# Tuning a nanobody against ribonuclease P protein component 4

The target is ribonuclease P protein component 4 from Candidatus Methanomethylophilaceae archaeon.

Target sequence: MSRRLPNATIHEIGADLIDKLLTMSEEAVRNGREDRARRYVEIAMAISGKTRVKMPKERKFCKNCHLPLMPGVTCTVRLSSHKVCMRCNVCGEVRRLPYIREQRT

Starting nanobody, numbered sequentially along the chain: DVQLVESGGGLVQPGGSLRLSCAASGDTSRILFMGWYRQAPGKQRELVATILSAFFAEYADSVKGRFTISRDNAKNTVYLQMNSLRPEDTAVYYCNAEMIDGSGSGVDYWGQGTLVTVSS

Predicted complex (target, then binder):
């Protein structure tokens, strides 16, 4: 017999699964399994929607092809005045992010 | 290590039903996905259905509405209920478990397969 879990516990389970899937996605890229890597990101996104757990801001992925963005592996990074530009090496999609230094101070 | 033992395959006429079972034993606490793949002669192994943590089920388009995956976490067992079977469903069906190893990589374990034949 199991007890009914509260929403906070479901949120914690969702966060744990998302973290595991994003880690597995990065390792799948390193092992040359890009199709598997995309699938893990896509499942993490589905869990995020169902559990209302937000995707971690620091774990970037391509919005077009869903590969994790890994500098020097799956993406090219360029710095401009106040933005970080990450270009996916597979599909060419570019993400432009604010320079994060201000958020840490 | 994880061991997977399938059962429930056989010969069935079109329109019939079968229920496949796969029991996992060993270090089952790290299993994240369990699922079913199939391989017809001369074809690549293809996904049929997966279930994540008993929470999210996904199906190949060709089996949606006919097949149902379920998971009994207390028994570490995954099931595939196959209804409205067609000759195209003829294949060896493999149980799969995917878990995270110590490096964070996904590691697949496979059963030996169970044959499903759908023929008049």
């Amino acid at each position: 017999m199991s007890r009914r879990l509260p929403n906070a516990t479901i949120h914690e389970i969702g966060a744990d699964l998302i973290d595991k899937l994003l880690t597995m996605s990065e390792e799948a890229v390193r092992n040359g399994r890009e199709d598997r890597a995309r699938r893990y990101v896509e499942i993490a996104m589905a869990i995020s929607g169902k559990t209302r757990v937000k995707m971690p801001k620091e774990r970037k992925f391509c919005k077009n092809c869903h590969l994790p963005l890994m500098p020097g592996v799956t993406c090219t990074v360029r710095l401009s005045s106040h933005k970080v530009c990450m270009r996916c090496n597979v599909c060419g999609e570019v993400r432009r992010l604010p320079y994060i230094r201000e958020q840490r101070t | 290590d994880v061991q997977l033992v399938e059962s429930g395959g056989g010969l069935v006429q079109p329109g019939g039903s079968l229920r496949l079972s796969c029991a996992a034993s060993g270090d089952t606490s790290r299993i994240l996905f369990m699922g079913w793949y199939r391989q017809a002669p001369g074809k690549q192994r293809e996904l049929v259905a997966t279930i994540l943590s008993a929470f999210f089920a996904e199906y190949a388009d060709s089996v949606k509405g006919r097949f149902t995956i379920s998971r009994d976490n207390a028994k570490n067992t995954v099931y595939l209920q196959m209804n409205s079977l067609r000759p195209e469903d003829t294949a060896v069906y493999y149980c799969n478990a995917e878990m995270i190893d110590g490096s964070g990589s996904g590691v697949d374990y496979w059963g030996q397969g169970t044959l499903v034949t759908v023929s008049s």

Every structure and binding effect described here is a computational prediction, not a measurement.

## Step 1: F55L/G104V/G106W

Problem: Is F55L/G104V/G106W harmful or helpful to the complex with the target?

Solution: Harmful, the prediction says. In the starting design, our reference, F55 in CDR2 rests against target K50, while the CDR3 glycines graze the target around M24. The variant cannot be placed reliably, so new contacts are unknown. The added bulk may crowd CDR3, but no mutation can be singled out.

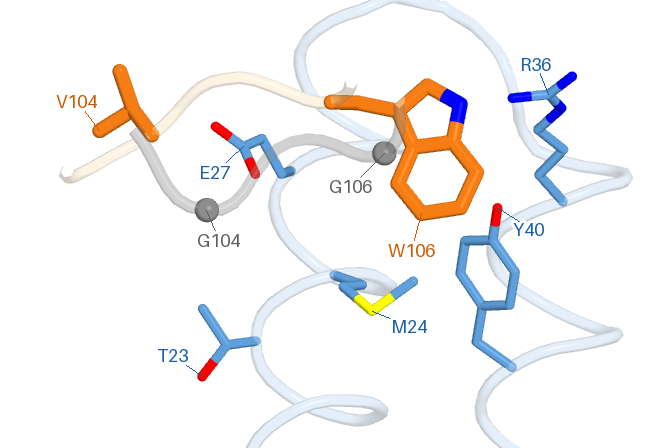
Binder G106W and G104V beside target T23, M24, E27, R36 and Y40, with old side chains gray, new ones orange and target residues blue. Dashes in these pictures mark polar contacts in a single prediction; only those that persist from model to model count as bonds in the text.

## Step 2: S105R

Problem: In what direction, if any, would S105R move binding to the target?

Solution: No direction; predicted binding stays about put. The CDR3 serine hydrogen-bonds to target N31. Arginine is longer and positively charged, but the variant's placement is too uncertain to say what it touches. The reference stays.

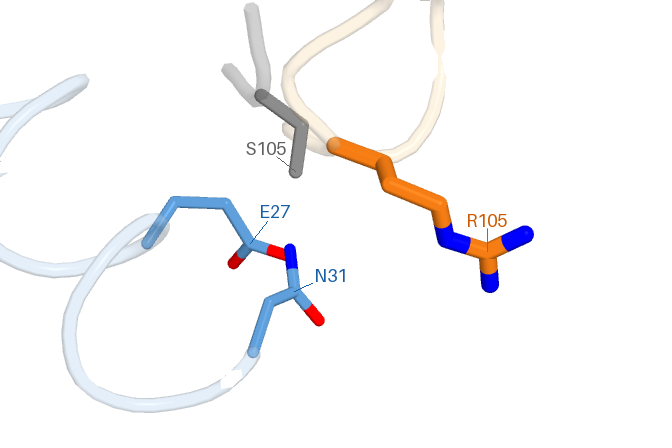
Binder S105R near target E27 and N31.

## Step 3: F33W/F55W/G106T

Problem: Would F33W/F55W/G106T be a step backward for this binder?

Solution: Yes, predicted binding worsens. In the reference, F33 in CDR1 lies against target L21 and I43, F55 meets K50, and G106 makes only glancing contact. Every replacement is larger, so crowding is plausible, though there is no trustworthy model of the complex to confirm it.

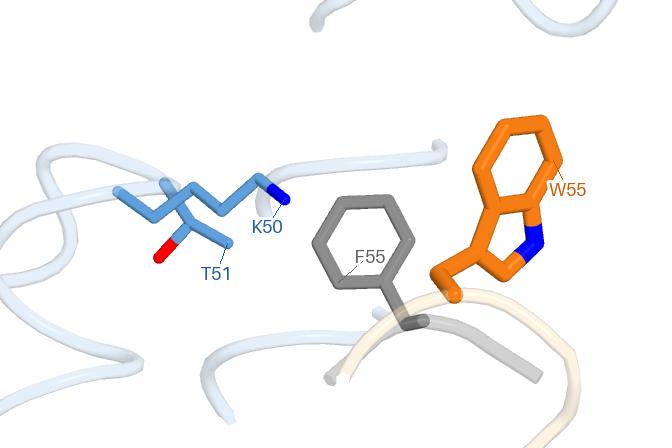
Binder F55W near target K50 and T51, with the variant laid onto the earlier design's pose.

## Step 4: L52V/I100Y

Problem: Does L52V/I100Y harm or help the complex?

Solution: It is predicted to help, and becomes the reference. In CDR2, L52 leans on target I47, whereas the shorter valine meets L17. In CDR3, tyrosine keeps the isoleucine's partners, target K20 and M24. Its broad ring may cover the methionine and the lysine's hydrocarbon stem better, although the two mutations share the credit.

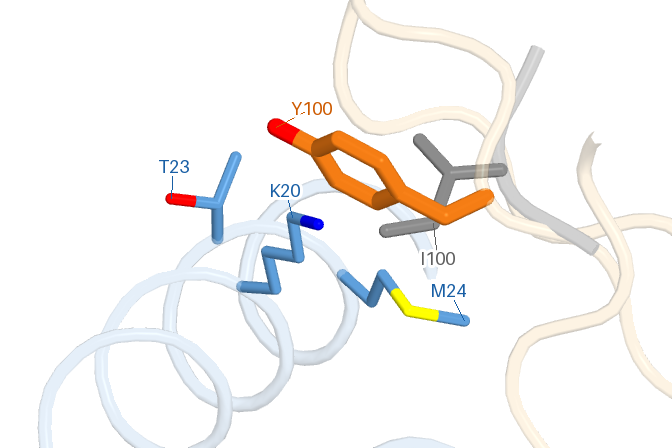
Binder I100Y with target K20, T23 and M24.

## Step 5: F56D/E98Y/Y100W

Problem: Which way, if any, would F56D/E98Y/Y100W move binding?

Solution: Sharply downward in the prediction. F56 in CDR2 nestles among target I10, L17, I47 and T51, a largely greasy setting ill suited to aspartate. E98 in CDR3 forms a salt bridge with target R39 and a hydrogen bond to Y40, and tyrosine lacks its charge. Tryptophan enlarges the ring facing target K20 and M24. No dependable pose emerges, and any of these changes could contribute.

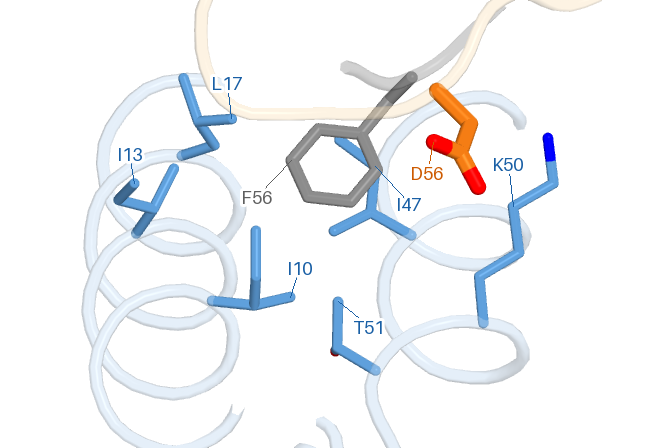
Binder F56D among target I10, I13, L17, I47, K50 and T51, with the variant laid onto the earlier design's pose.

## Step 6: F33T/F55L/G104K

Problem: Would F33T/F55L/G104K set this binder back?

Solution: No, the prediction is more like standing still. T33 gives up the phenylalanine's contacts with target L21, Y40 and I43. L55 keeps target I13 but loses I10, as does binder F56. K104 finds no lasting partner where glycine brushed the surface, while binder S105 settles against target E27. These rings seem dispensable here, unless the changes offset each other. The reference stays.

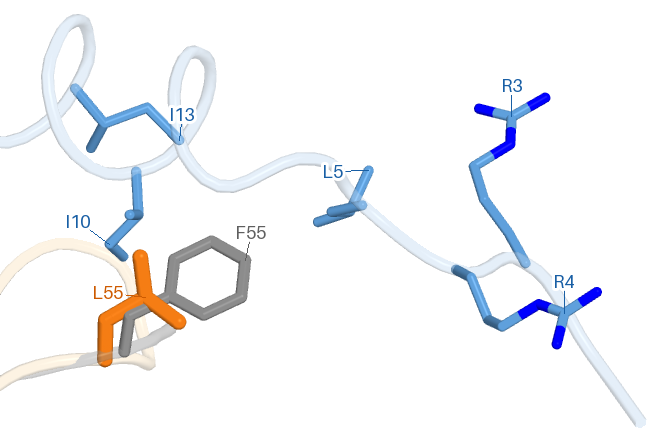
Binder F55L near target R3, R4, L5, I10 and I13.

## Step 7: F56Q/E98W/Y100F

Problem: Is F56Q/E98W/Y100F harmful or helpful to the complex?

Solution: Harmful, by the prediction. Glutamine puts a polar group where F56 meets target I10, L17, I47 and T51. Tryptophan removes the charge that E98 pairs with target R39, and phenylalanine strips the hydroxyl from the ring beside K20 and M24. The first two look costlier chemically, but the variant's position is unresolved and the effects are entangled.

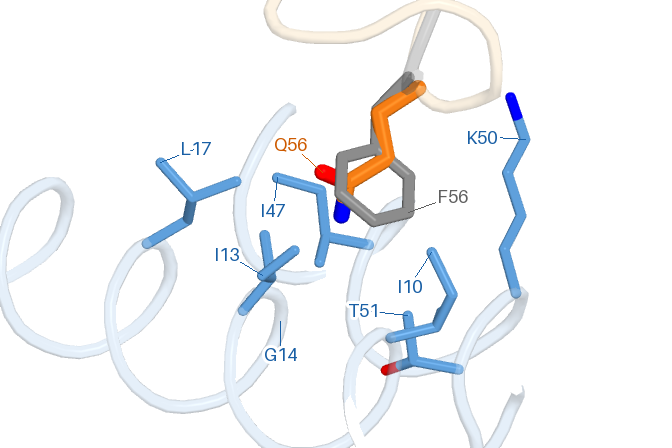
Binder F56Q among target I10, I13, G14, L17, I47, K50 and T51, with the variant laid onto the earlier design's pose.

## Step 8: F55I

Problem: In what direction, if any, would F55I shift binding?

Solution: Predicted binding stays roughly where it is. F55 touches target I10 and I13, whereas isoleucine touches L5 and I13, and binder F56 slips off I10. This looks like an even trade of hydrophobic contacts, and the reference is unchanged.

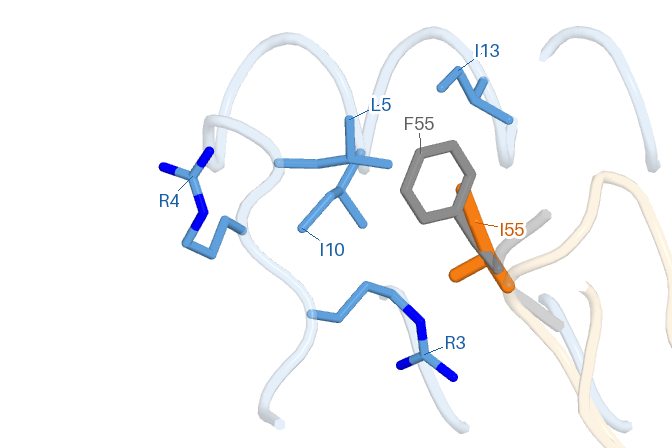
Binder F55I near target R3, R4, L5, I10 and I13.

## Step 9: F33I/S105R/G106V

Problem: Would F33I/S105R/G106V be a step backward?

Solution: No, it is a predicted step forward and the new reference. Of the phenylalanine's partners, target L21, Y40 and I43, I33 retains only Y40. Position 105 swaps a light touch on target E27 for one on N31. V106 grazes target E27 and R36 as well as the glycine's M24 and Y40. Valine might fill a gap or stiffen CDR3, but these faint contacts do not really explain the gain.

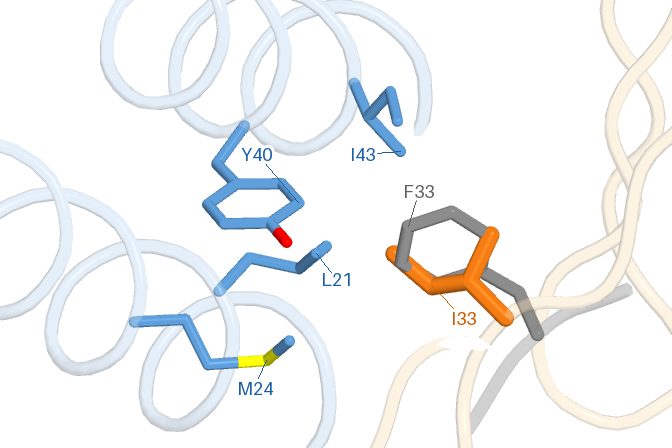
Binder F33I with target L21, M24, Y40 and I43.

## Step 10: E98Y

Problem: Does E98Y hurt or help the complex with the target?

Solution: It is predicted to hurt badly. E98 lies against target Y40, hydrogen-bonds to it and forms a salt bridge with R39. With tyrosine, the binder has no convincing placement. This isolated mutation suggests that the arginine-rich patch wants a compact, negative partner, which also fits the setbacks in steps 5 and 7.

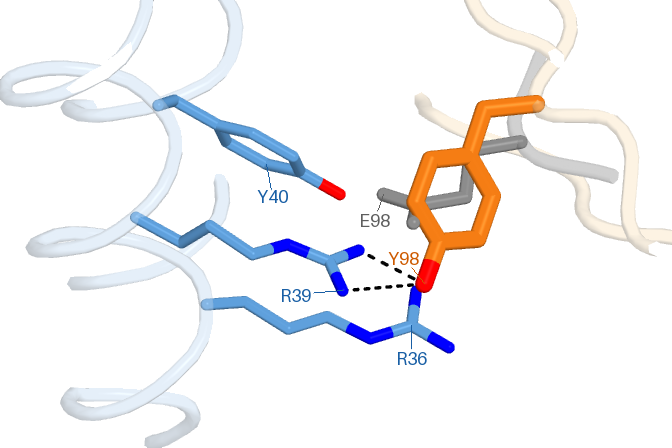
Binder E98Y facing target R36, R39 and Y40.

## Step 11: E58Q

Problem: Where, if anywhere, would E58Q take binding?

Solution: Upward, the prediction says, making this the reference. E58 in CDR2 forms a salt bridge with target K50, while glutamine rests against I43 instead. Exposed salt bridges often contribute little because water competes for both charges, and a neutral amide may sit more comfortably beside the hydrophobic isoleucine.

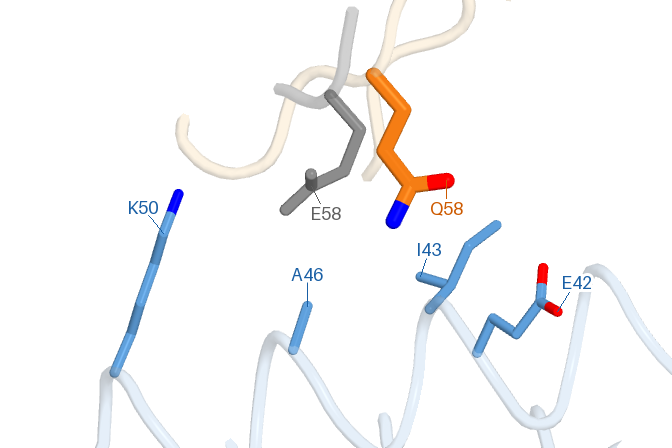
Binder E58Q near target E42, I43, A46 and K50.

## Step 12: F55I/S103G

Problem: Would F55I/S103G lose ground for this binder?

Solution: No, it gains ground in the prediction and is carried forward. F55 has no persistent contact in the reference, but I55 reaches target I10 and I13. Glycine at 103 gives up the serine's light touch on target T23. Nearby, binder G104 gains a backbone hydrogen bond to target N31, and V106 moves from M24 and Y40 to N31 and R36.

Glycine's flexibility may let CDR3 resettle. Still, F55I was neutral on a different background, so neither mutation can claim the gain alone.

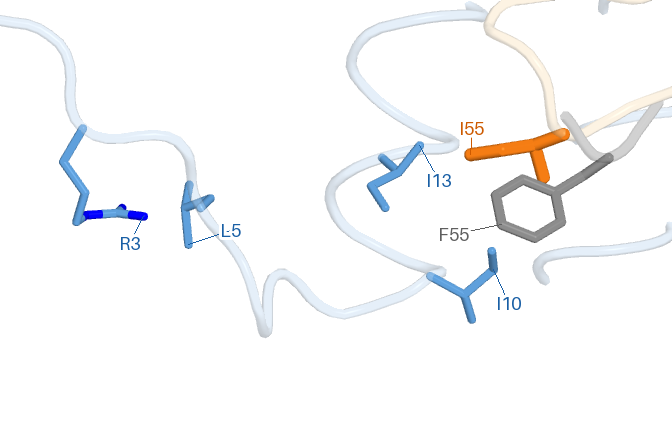
Binder F55I near target R3, L5, I10 and I13.

## Step 13: R30N/S53G/A57P

Problem: Is R30N/S53G/A57P harmful or helpful?

Solution: Harmful, as computed. Position 30 in CDR1 has no stable partner either way. In CDR2, S53 sits against target L17, which glycine only skims, and proline loses the alanine's slight contact with K50. Binder V52 gains target I43, but G104 and V106 both let go of N31. Changing backbone flexibility in CDR2 may shift the whole binder.

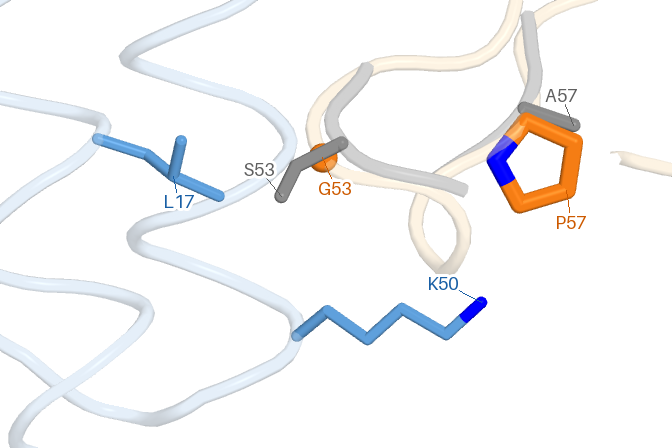
Binder S53G and A57P with target L17 and K50.

## Step 14: Y100T

Problem: In what direction, if any, would Y100T move binding?

Solution: Downward, according to the prediction. Tyrosine covers target K20 and M24, while threonine merely brushes M24. Binder A57 gains a backbone hydrogen bond to target K50, and V106 picks up M24 and Y40, but G104 and V106 lose N31. Threonine seems too short to replace the ring.

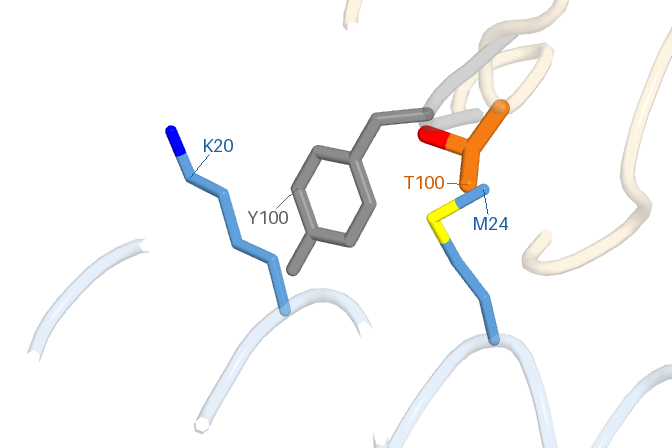
Binder Y100T with target K20 and M24.

## Step 15: I55A/Y100G

Problem: Would I55A/Y100G be a step backward for this binder?

Solution: Yes, predicted binding worsens greatly. Alanine loses the isoleucine's hold on target I10 and I13, and glycine leaves only a trace of contact with M24 where tyrosine covered it and K20. Binder V106 gains M24, while it and G104 leave target N31. Stripping hydrophobic surface from both loops probably explains the drop, though each share is unknown.

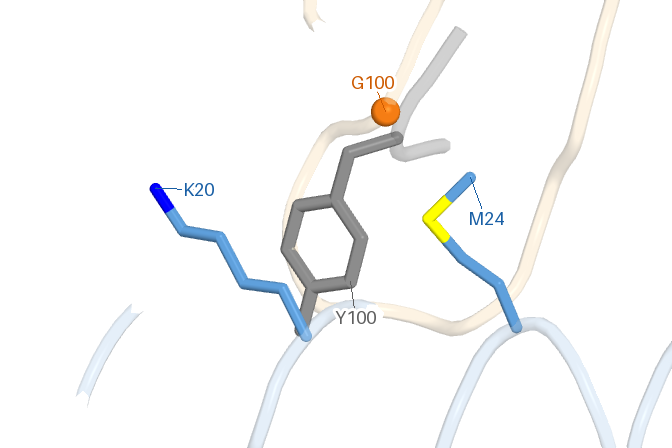
Binder Y100G with target K20 and M24.

## Step 16: S53L/G104Y

Problem: Does S53L/G104Y harm or help the complex?

Solution: The prediction is that it harms. Leucine keeps the serine's contact with target L17. Y104 lies against target K20, T23 and M24, but the glycine's backbone hydrogen bond to N31 disappears. Binder L32 loses target K20 and L21, and V106 trades N31 for Y40. The larger side chains appear to make their contacts at the expense of existing ones.

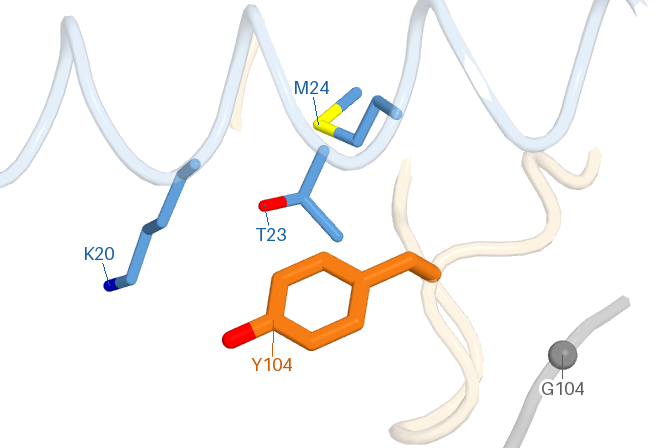
Binder G104Y with target K20, T23 and M24, with the old binder laid onto the new pose.

## Step 17: S53W

Problem: Which way, if any, would S53W push binding?

Solution: Steeply downward in the prediction. Serine fits against target L17, whereas tryptophan meets L5 instead. Binder I55 loses target I13, G104 and V106 lose N31, and V106 shifts to M24 and Y40. The ring is probably too big for the serine's spot, and the disturbance reaches CDR3.

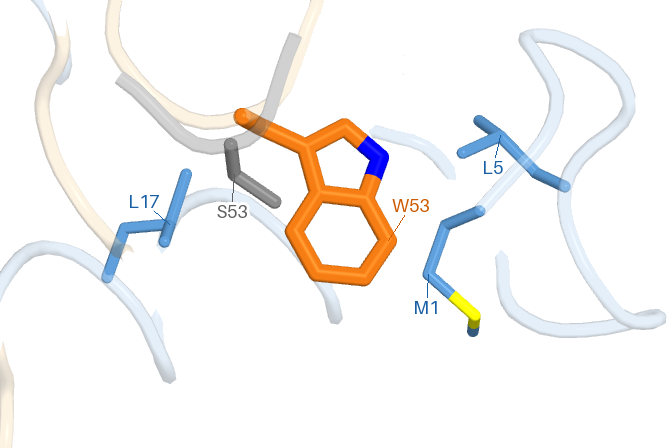
Binder S53W near target M1, L5 and L17.

## What this target wants from a binder

The best design is the reference from step 12. It carries F33I/L52V/F55I/E58Q/I100Y/S103G/S105R/G106V and is predicted to bind far better than the start, with a confidently modelled interface.

Final sequence: DVQLVESGGGLVQPGGSLRLSCAASGDTSRILIMGWYRQAPGKQRELVATIVSAIFAQYADSVKGRFTISRDNAKNTVYLQMNSLRPEDTAVYYCNAEMYDGGGRVVDYWGQGTLVTVSS

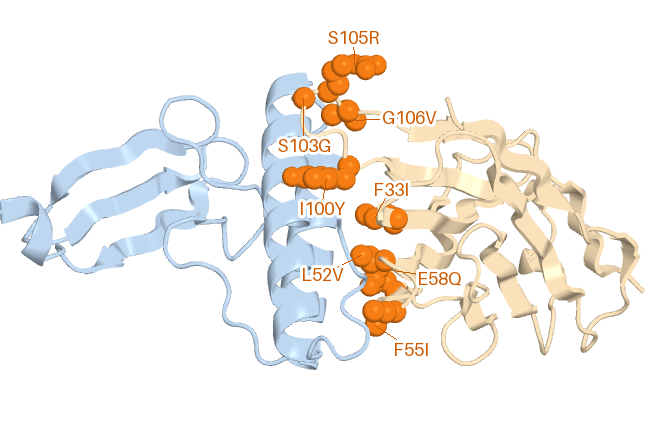
The final complex, with the target pale blue, the binder pale orange and side chains that differ from the start as orange spheres.

The predictions favor hydrophobic cover for the target's helices. Binder L32 and Y100 share target K20 and M24, with L32 also reaching L21, and position 100 does better with tyrosine than with a small residue. Binder I33 meets target Y40. In CDR2, V52 and a small S53 rest on target L17, I55 meets I10 and I13, and F56 spans I10, L17, I47, K50 and T51. Polar replacements for F56 fare poorly, though they appear only alongside other mutations.

Charge is favored selectively. Binder E98 pairs with target R39 and hydrogen-bonds to Y40, and D108 pairs with R36, yet neutral Q58 beside target I43 beats a glutamate paired with K50. The best CDR3 has glycines at 103 and 104, a backbone hydrogen bond from G104 to target N31, and V106 against A28, N31 and R36.

The predictions argue against an aromatic residue in place of E98, against shrinking Y100 and against a bulky ring at 53. They also suggest preserving the contacts with target N31, whose loss accompanies each setback from the best design, even when the mutation lies in another loop.